The target was the cell envelope integrity protein TolA from Gammaproteobacteria.

Target sequence: MEAERAAEQAGQRRPESVSSSASGADINNYVNTIRATIQRRLDASKYAGQRCSLTLHLSRDGTVQAVDHLTGDDNLCNDALAAIYEIDKFPSPPSDGVYAVFKDATLSLRL

Starting antibody Fv, numbered sequentially along each chain: VH: EVQLVQSGAEVKKPGSSVKVSCKASGYTSTYAYMHWVRQAPGQGLEWIGEISIEYDATKYNQKFKDRATLTVDKSTSTAYMELSSLRSEDTAVYYCARAEGVENRGIFEVWGQGTLVTVSS VL: DIQMTQSPSSVSASVGDRVTITCKASQSVRSFLAWYQQKPGKSPKLLIYKAGTLGSGVPSRFSDSGSGTDFTLTISSLQPEDFATYFCQQSYSLGYTFGGGTKVEIK

Backbone model:
Amino acid sequence: MEAERAAEQAGQRRPESVSSSASGADINNYVNTIRATIQRRLDASKYAGQRCSLTLHLSRDGTVQAVDHLTGDDNLCNDALAAIYEIDKFPSPPSDGVYAVFKDATLSLRL
Amino acid sequence: EVQLVQSGAEVKKPGSSVKVSCKASGYTSTYAYMHWVRQAPGQGLEWIGEISIEYDATKYNQKFKDRATLTVDKSTSTAYMELSSLRSEDTAVYYCARAEGVENRGIFEVWGQGTLVTVSS
Amino acid sequence: DIQMTQSPSSVSASVGDRVTITCKASQSVRSFLAWYQQKPGKSPKLLIYKAGTLGSGVPSRFSDSGSGTDFTLTISSLQPEDFATYFCQQSYSLGYTFGGGTKVEIK
């Protein structure tokens, strides 16, 4: 009477996936982390109303590889660049998916 | 050691263009910047622009932005500087100079031997 | 652009003399300053960068000081091979600029 209804538990595992994609929220959180890390080294009162856009190239561990395409107010852009050089290593991207999107993304600084 | 070898001297007429090459030998870090600097006879040094070797991104001195073009051929390890609409005041020795690593971006550690460009009518 | 003003434009000195060259920036370059030596007919050679770091193979008689806008290069005991023109360069701003140069002549 007791039919074995034990599901094949060994066959019901979730596929292990290493996601190479990330949500918009994860990307925005990381971008905000990078922006805040730079902005903490800047005196916002010196740059009121100024803007600087740049492309930040990072390694997977958060080390700066290059900074390109700087456009905007020279004073802010120069000091942002100096801050980036002093930082050298940002908090690591939290996932491969965030890294794949951010590693060459344009960063806007506005004070 | 990195060595930078530039193309030979050139004589040009006003209104023409010149393209100077700069070949790197010896390997260094992947993340370097190539700069171009000129020196008119008996004068100081004037920065023309830079190019990111890995990413081909350029930045120009505003004075040259409409006339200068920097490129890199990674397969031959050769950088190029092209200057158009030449005038007599463009007569100078043109140097390539290499900055190793992003943290030393504006530090011209290795220089080519220079290329004399003479612009005469 | 950040203007770099060197002085003097030239100096005559004897072997063994202490030589000081000044460089003034039109605005702060923090510590992002480099010095180059150029001998006649040769490419410039990096001497010092990031205020105080000696380039490869540069003798310890070369030193610099300063930050912000006012910088000096010092040759503590001038040698015959130090005959050259010396340039400062700010490495802070994305329009890198050089001083006008200082020619050092040895008597």
């Amino acid at each position: 009477m007791e039919a074995e209804r034990a599901a094949e538990q060994a066959g019901q595992r979730r596929p292990e996936s290493v996601s190479s994609s990330a949500s918009g929220a994860d990307i925005n959180n990381y971008v905000n982390t990078i922006r805040a890390t730079i902005q903490r080294r800047l005196d916002a009162s010196k740059y009121a109303g100024q803007r600087c856009s740049l492309t930040l190239h990072l390694s997977r561990d958060g080390t700066v590889q290059a900074v390109d395409h700087l456009t905007g107010d020279d004073n802010l852009c120069n000091d942002a660049l100096a801050a980036i050089y002093e930082i050298d290593k940002f908090p690591s991207p939290p996932s491969d998916g965030v890294y794949a999107v951010f590693k060459d993304a344009t960063l806007s600084l506005r004070l | 050691e990195v060595q930078l070898v530039q193309s030979g001297a050139e004589v040009k007429k006003p209104g023409s263009s010149v393209k100077v090459s700069c070949k790197a030998s010896g390997y260094t870090s992947t993340y370097a910047y190539m700069h171009w600097v000129r020196q008119a006879p008996g004068q100081g040094l004037e920065w023309i622009g830079e190019i990111s070797i890995e990413y081909d991104a350029t930045k120009y001195n505003q004075k040259f932005k409409d006339r200068a073009t920097l490129t890199v051929d990674k397969s031959t390890s050769t950088a190029y500087m092209e200057l158009s609409s030449l005038r007599s005041e463009d007569t100078a020795v043109y140097y390539c100079a290499r900055a190793e690593g992003v943290e030393n971006r504006g530090i011209f550690e290795v220089w080519g031997q220079g290329t004399l460009v003479t612009v005469s009518s | 652009d950040i203007q770099m003003t060197q002085s003097p434009s030239s100096v005559s000195a004897s072997v063994g003399d202490r030589v000081t060259i000044t460089c003034k920036a039109s605005q702060s370059v923090r510590s992002f300053l480099a010095w180059y030596q150029q001998k006649p007919g040769k490419s410039p050679k990096l001497l010092i960068y990031k205020a105080g770091t000696l380039g490869s193979g540069v003798p310890s008689r070369f030193s610099d000081s300063g930050s912000g806008t006012d910088f000096t290069l010092t040759i503590s005991s001038l040698q015959p091979e130090d005959f050259a023109t010396y340039f400062c360069q700010q490495s802070y701003s994305l329009g890198y600029t050089f001083g006008g140069g200082t020619k050092v002549e040895i008597k």

All structures and binding outcomes here were computed predictions, not measurements.

The first design paired VL F32→I with VL L94→I, which seemed to hurt predicted binding badly. VL F32 had rested against target A82, while VL L94 touched target L81 and hydrogen-bonded through its backbone to target N78. The mutant could not be placed reliably. Branching at isoleucine's β-carbon may have suited this helical surface poorly, but neither mutation could be blamed alone.

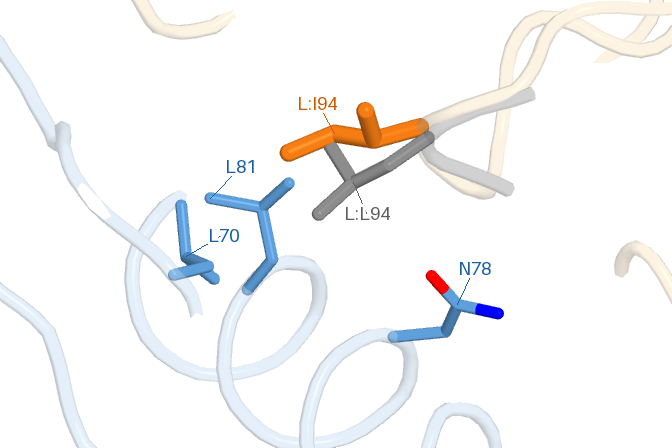
VL L94→I on the earlier pose near target L70, N78 and L81, with the old side chain gray, the new one orange and target residues blue. The close-ups each come from a single predicted structure, whose polar contacts are dashed; some don't hold up in repeat predictions, and the text doesn't count them.

After VL R30→G, predicted affinity was far lower than at the start. The arginine had formed a salt bridge with target E86, and with glycine no dependable pose emerged. Lost charge pairing, a more flexible CDR-L1, or both could have been responsible.

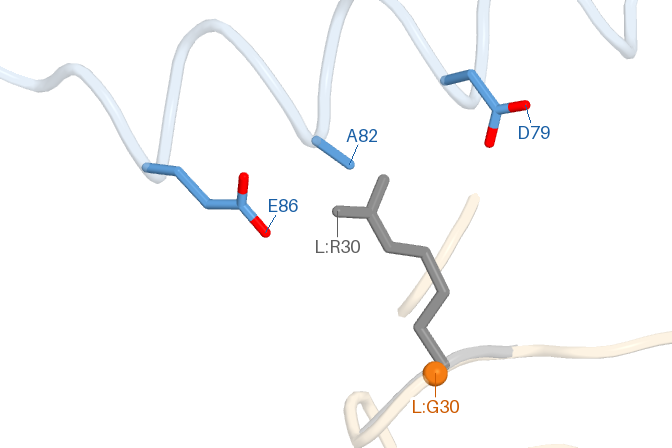
VL R30→G on the earlier pose, with target D79, A82 and E86.

Incorporating VH S52→N and VH V102→P was predicted to reduce affinity sharply. VH S52 had only grazed target D68, whereas VH V102 lay against target V64, Q65, A66 and Y85. The mutant complex was too uncertain to interpret, and the starting sequence remained the best design so far.

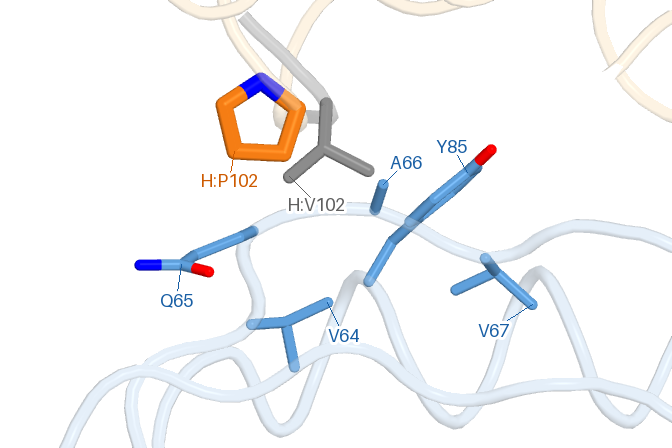
VH V102→P on the earlier pose, with target V64, Q65, A66, V67 and Y85.

VH V102→P alone seemed not to matter for predicted binding and was not kept. Proline retained the contacts with target V64, Q65 and A66 but lost target Y85. This suggested that the previous drop came from VH S52→N, either by itself or in combination with the proline.

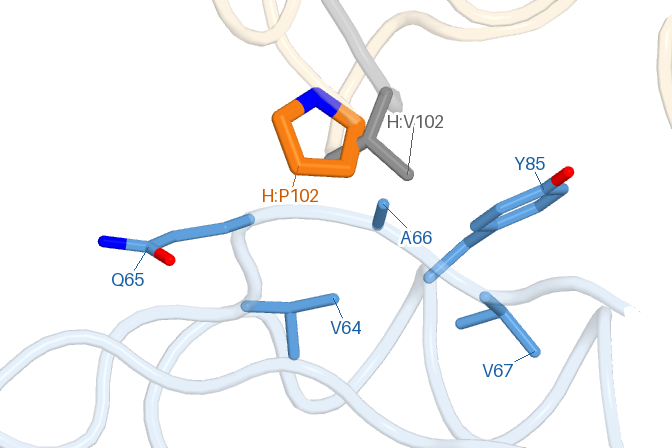
VH V102→P beside target V64, Q65, A66, V67 and Y85.

After VH A57→S, modelled affinity was higher, making this the best design so far. Alanine in CDR-H2 had simply touched target D68. Serine kept that contact and added a hydrogen bond, plausibly because its small hydroxyl could donate to the carboxylate without crowding it.

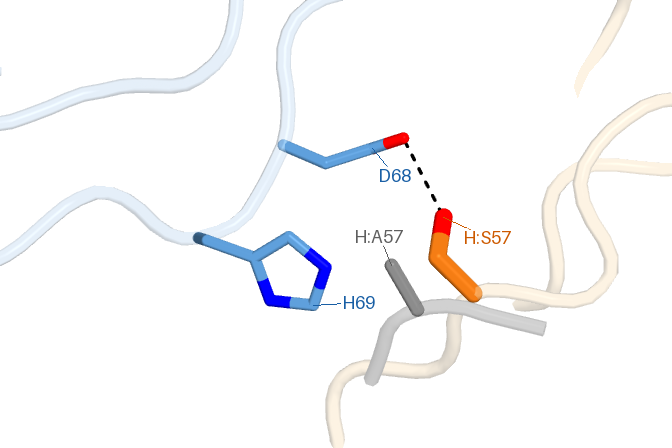
VH A57→S beside target D68 and H69.

Adding VH E103→K was predicted to boost affinity further, and it was carried forward. The CDR-H3 glutamate had scarcely reached target Y85, whereas lysine lay against it. Lysine's long aliphatic stem suits an aromatic neighbour, and the charge reversal may also have eased repulsion from nearby target D88.

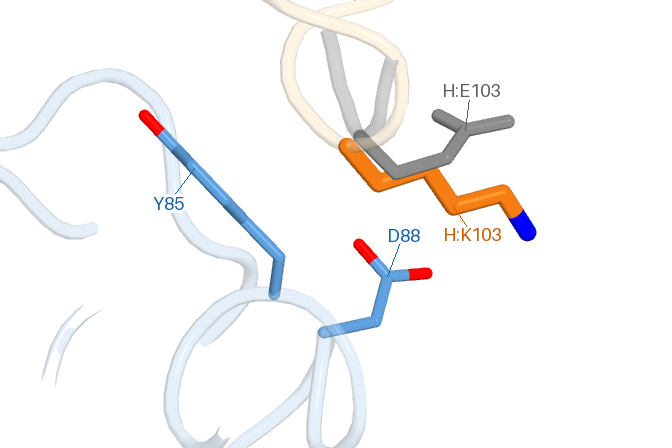
VH E103→K beside target Y85 and D88.

VH Y33→F appeared to weaken predicted binding severely and was dropped. Tyrosine had hydrogen-bonded to the backbone of target V67, which phenylalanine, lacking the hydroxyl, only brushed. The bond from VH Y55 to target Q65 also disappeared, suggesting that the VH Y33 hydroxyl helped align neighbouring loops on the target strand.

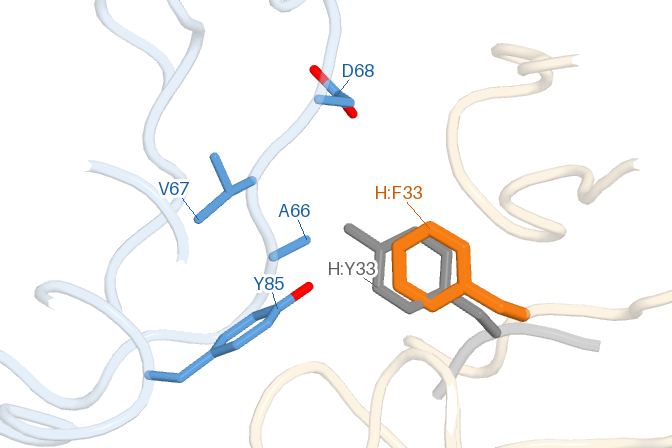
VH Y33→F with target A66, V67, D68 and Y85.

After VH K103→Y, computed affinity fell far below that of the best design so far. Lysine had leaned on target Y85, but the tyrosine mutant had no trustworthy pose. A rigid, uncharged ring was perhaps a poor substitute for a flexible cation near acidic target residues. Lysine stayed.

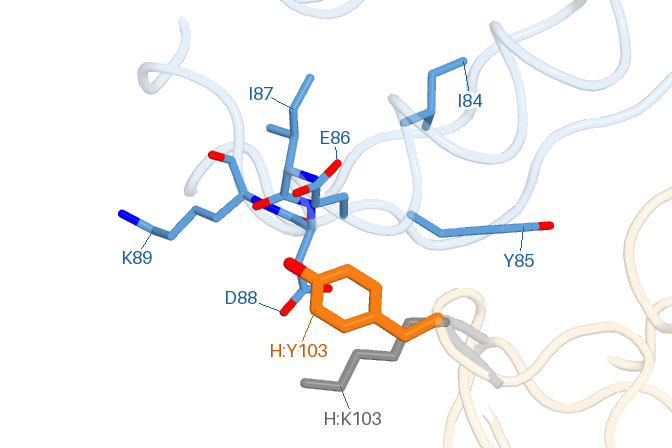
VH K103→Y on the earlier pose, with target Y85, E86, D88 and their neighbours.

Incorporating VH D56→G together with the reversion VH S57→A was predicted to raise affinity, and this became the best design so far. Neither residue at VH 56 held a steady target contact, and alanine at VH 57 still touched target D68 but gave up the hydrogen bond. The contacts therefore did not explain the gain. Glycine might have relaxed the loop or removed an unfavourable charge, but it was not tested alone.

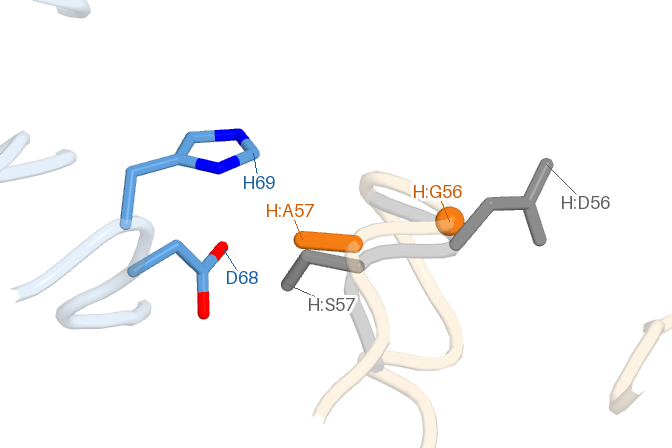
VH D56→G and VH S57→A with target D68 and H69.

On this background, VH V102→P seemed to hurt predicted binding. Valine had contacted target Q65 and Y85, and proline kept both while adding target V64. However, VH Y33 lost its hydrogen bond to target D68. Since proline had been tolerated earlier, the cost of its rigid backbone probably depended on the surrounding loops. Valine was retained.

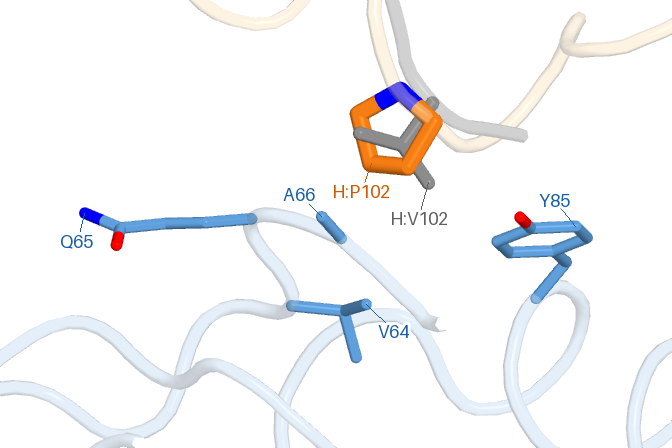
VH V102→P with target V64, Q65, A66 and Y85.

After VH R105→V, expected affinity was much lower. Arginine had hydrogen-bonded to the target V67 backbone and to target Y85, against which it also rested. The valine design gave no reliable complex, presumably because a short, nonpolar side chain could not bridge the target's strand and helix.

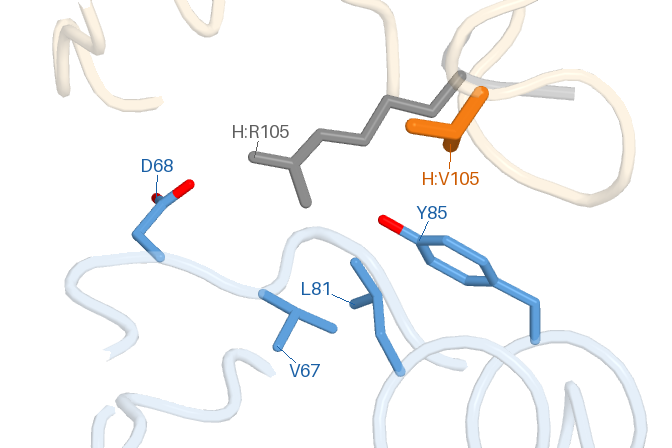
VH R105→V on the earlier pose, with target V67, D68, L81 and Y85.

Incorporating VH Y55→F was predicted to leave affinity about the same, and tyrosine was kept. Phenylalanine lost the hydrogen bond to target Q65 but still covered target H57, Q65 and A66. Here, unlike at VH Y33, the ring appeared to matter more than the hydroxyl.

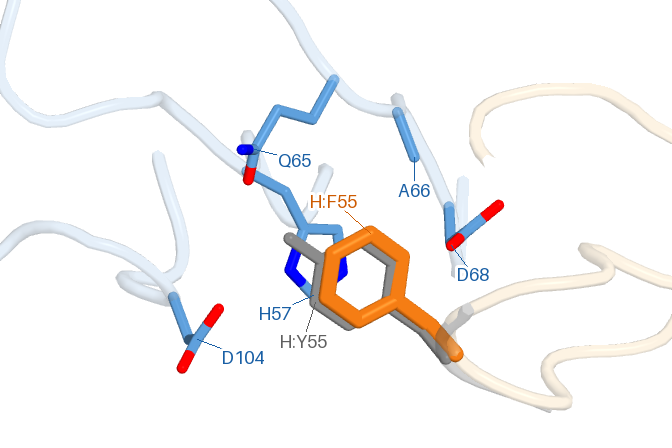
VH Y55→F with target H57, Q65, A66, D68 and D104.

VL S93→H seemed to impair modelled binding and was set aside. Serine had hydrogen-bonded to target N78, and histidine did so too while also packing against it. The added contact brought no benefit, and the contacts left the decline unexplained.

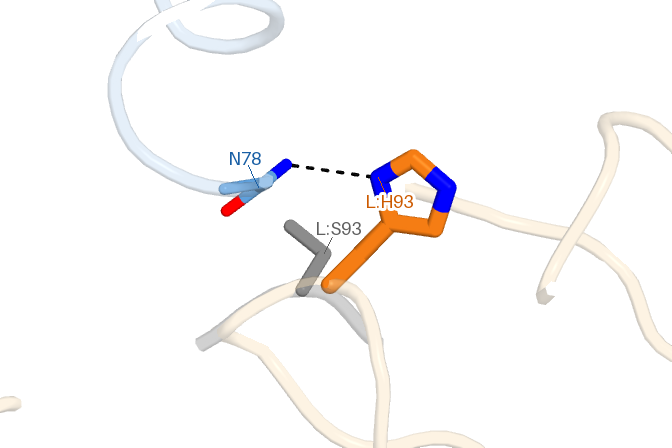
VL S93→H beside target N78.

After VH K103→H, predicted affinity was lower. In the best design so far, the lysine lay against target D88 and formed a salt bridge with it. Histidine kept the contact without the bridge. Being shorter and mostly neutral, it joined glutamate and tyrosine in suggesting that this position preferred a long, positively charged side chain.

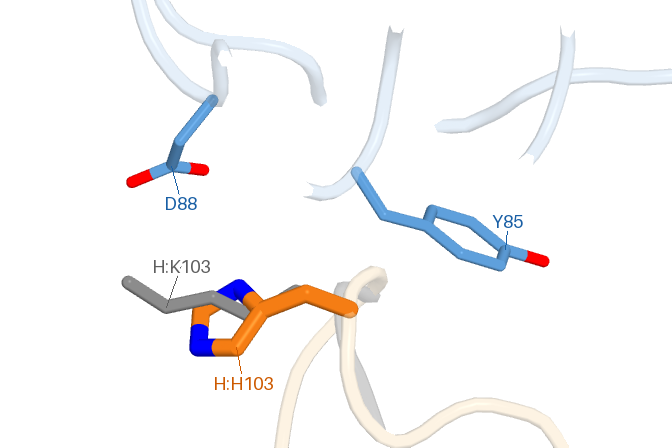
VH K103→H beside target Y85 and D88.

Introducing VH Y31→W was predicted to reduce affinity greatly. Tryptophan still touched target Q65 but lacked the hydrogen bond that tyrosine had made to it. The bonds from VH Y55 to target Q65 and from VL S93 to target N78 were lost too, so the larger ring may have shifted how the whole Fv sat.

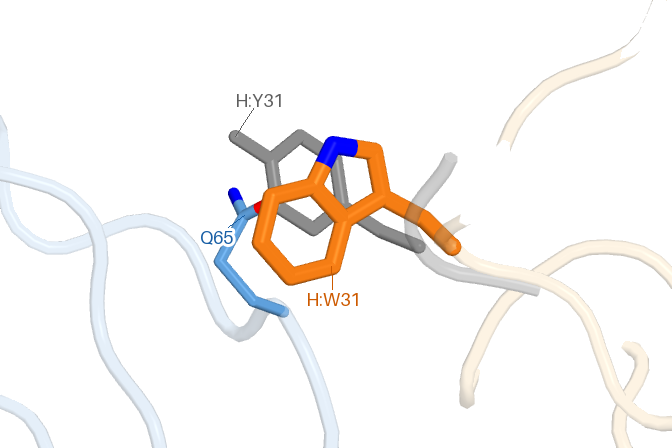
VH Y31→W beside target Q65.

VH Y33→F, tried on the background containing VH G56, seemed very damaging to predicted binding. Here tyrosine had hydrogen-bonded to both the target V67 backbone and target D68, and phenylalanine yielded no credible pose. The large loss on both backgrounds supported an anchoring role for the hydroxyl.

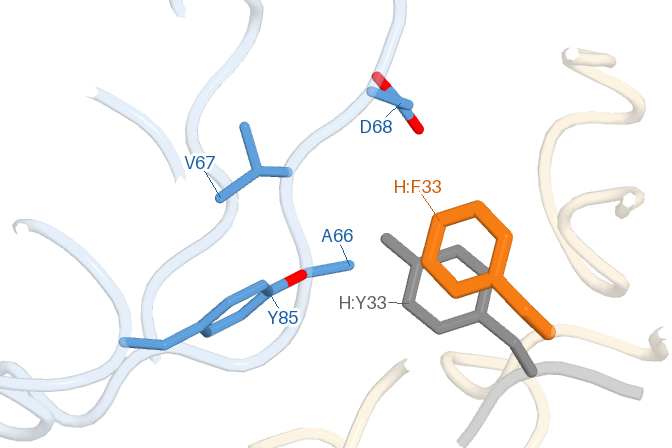
VH Y33→F on the earlier pose, with target A66, V67, D68 and Y85.

After VH S29→N, computed affinity was essentially unchanged, and the mutation was not adopted. Neither serine nor asparagine at this CDR-H1 position made a lasting contact with the target, which probably accounted for the tolerance.

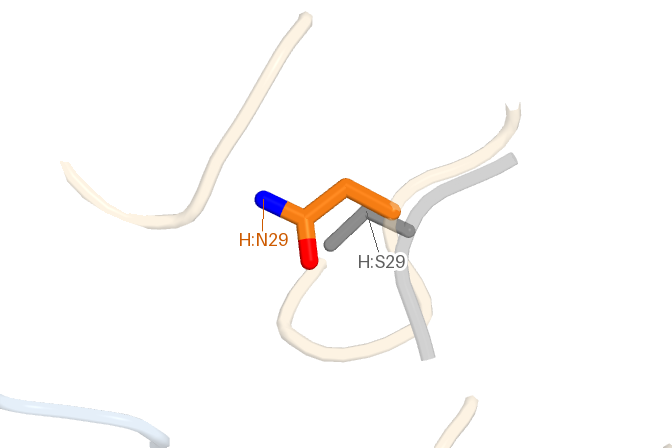
VH S29→N, with no target residue close enough to be drawn.

The best design overall carried VH D56→G and VH E103→K, with VH 57 back at alanine. It was predicted to bind far better than the start, and its interface was modelled with confidence.

Final sequence: VH: EVQLVQSGAEVKKPGSSVKVSCKASGYTSTYAYMHWVRQAPGQGLEWIGEISIEYGATKYNQKFKDRATLTVDKSTSTAYMELSSLRSEDTAVYYCARAEGVKNRGIFEVWGQGTLVTVSS VL: DIQMTQSPSSVSASVGDRVTITCKASQSVRSFLAWYQQKPGKSPKLLIYKAGTLGSGVPSRFSDSGSGTDFTLTISSLQPEDFATYFCQQSYSLGYTFGGGTKVEIK

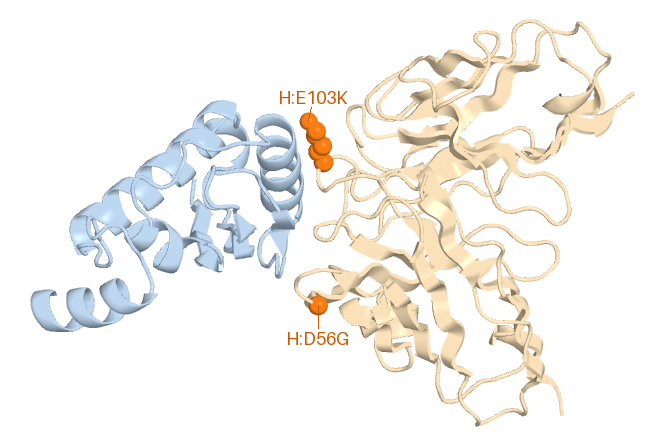
The final complex, with the target pale blue, the binder pale orange and the changes VH D56→G and VH E103→K as orange spheres.

Overall, the predictions favoured a binder that held both the target strand from Q65 to D68 and the target helix from N78 to Y85. On the strand, they called for tyrosine at VH 31 to bond with target Q65, and at VH 33 to bond with target D68 and the V67 backbone. Either tyrosine or phenylalanine served at VH 55. In CDR-H3, they favoured valine at VH 102, lysine at VH 103 to pair with target D88, and arginine at VH 105 to span target V67 and Y85. Small residues suited VH 56 and 57, where glycine with alanine fared best as a pair.

Along the helix, the preferred residues were a positive VL R30, paired with target D79 in the final model, and a small, polar VL S93 at target N78. Hydrophobic VL F32 and VL L94 covered target A82 and L81, while VL Y92, never varied, contacted target N78 and D79. The predictions argued against removing the VH Y33 hydroxyl or the interface's positive charges, enlarging VH Y31 or VL S93, and placing isoleucine at both VL 32 and VL 94. Proline at VH 102 was neutral at best, and strongly disfavoured alongside VH S52→N.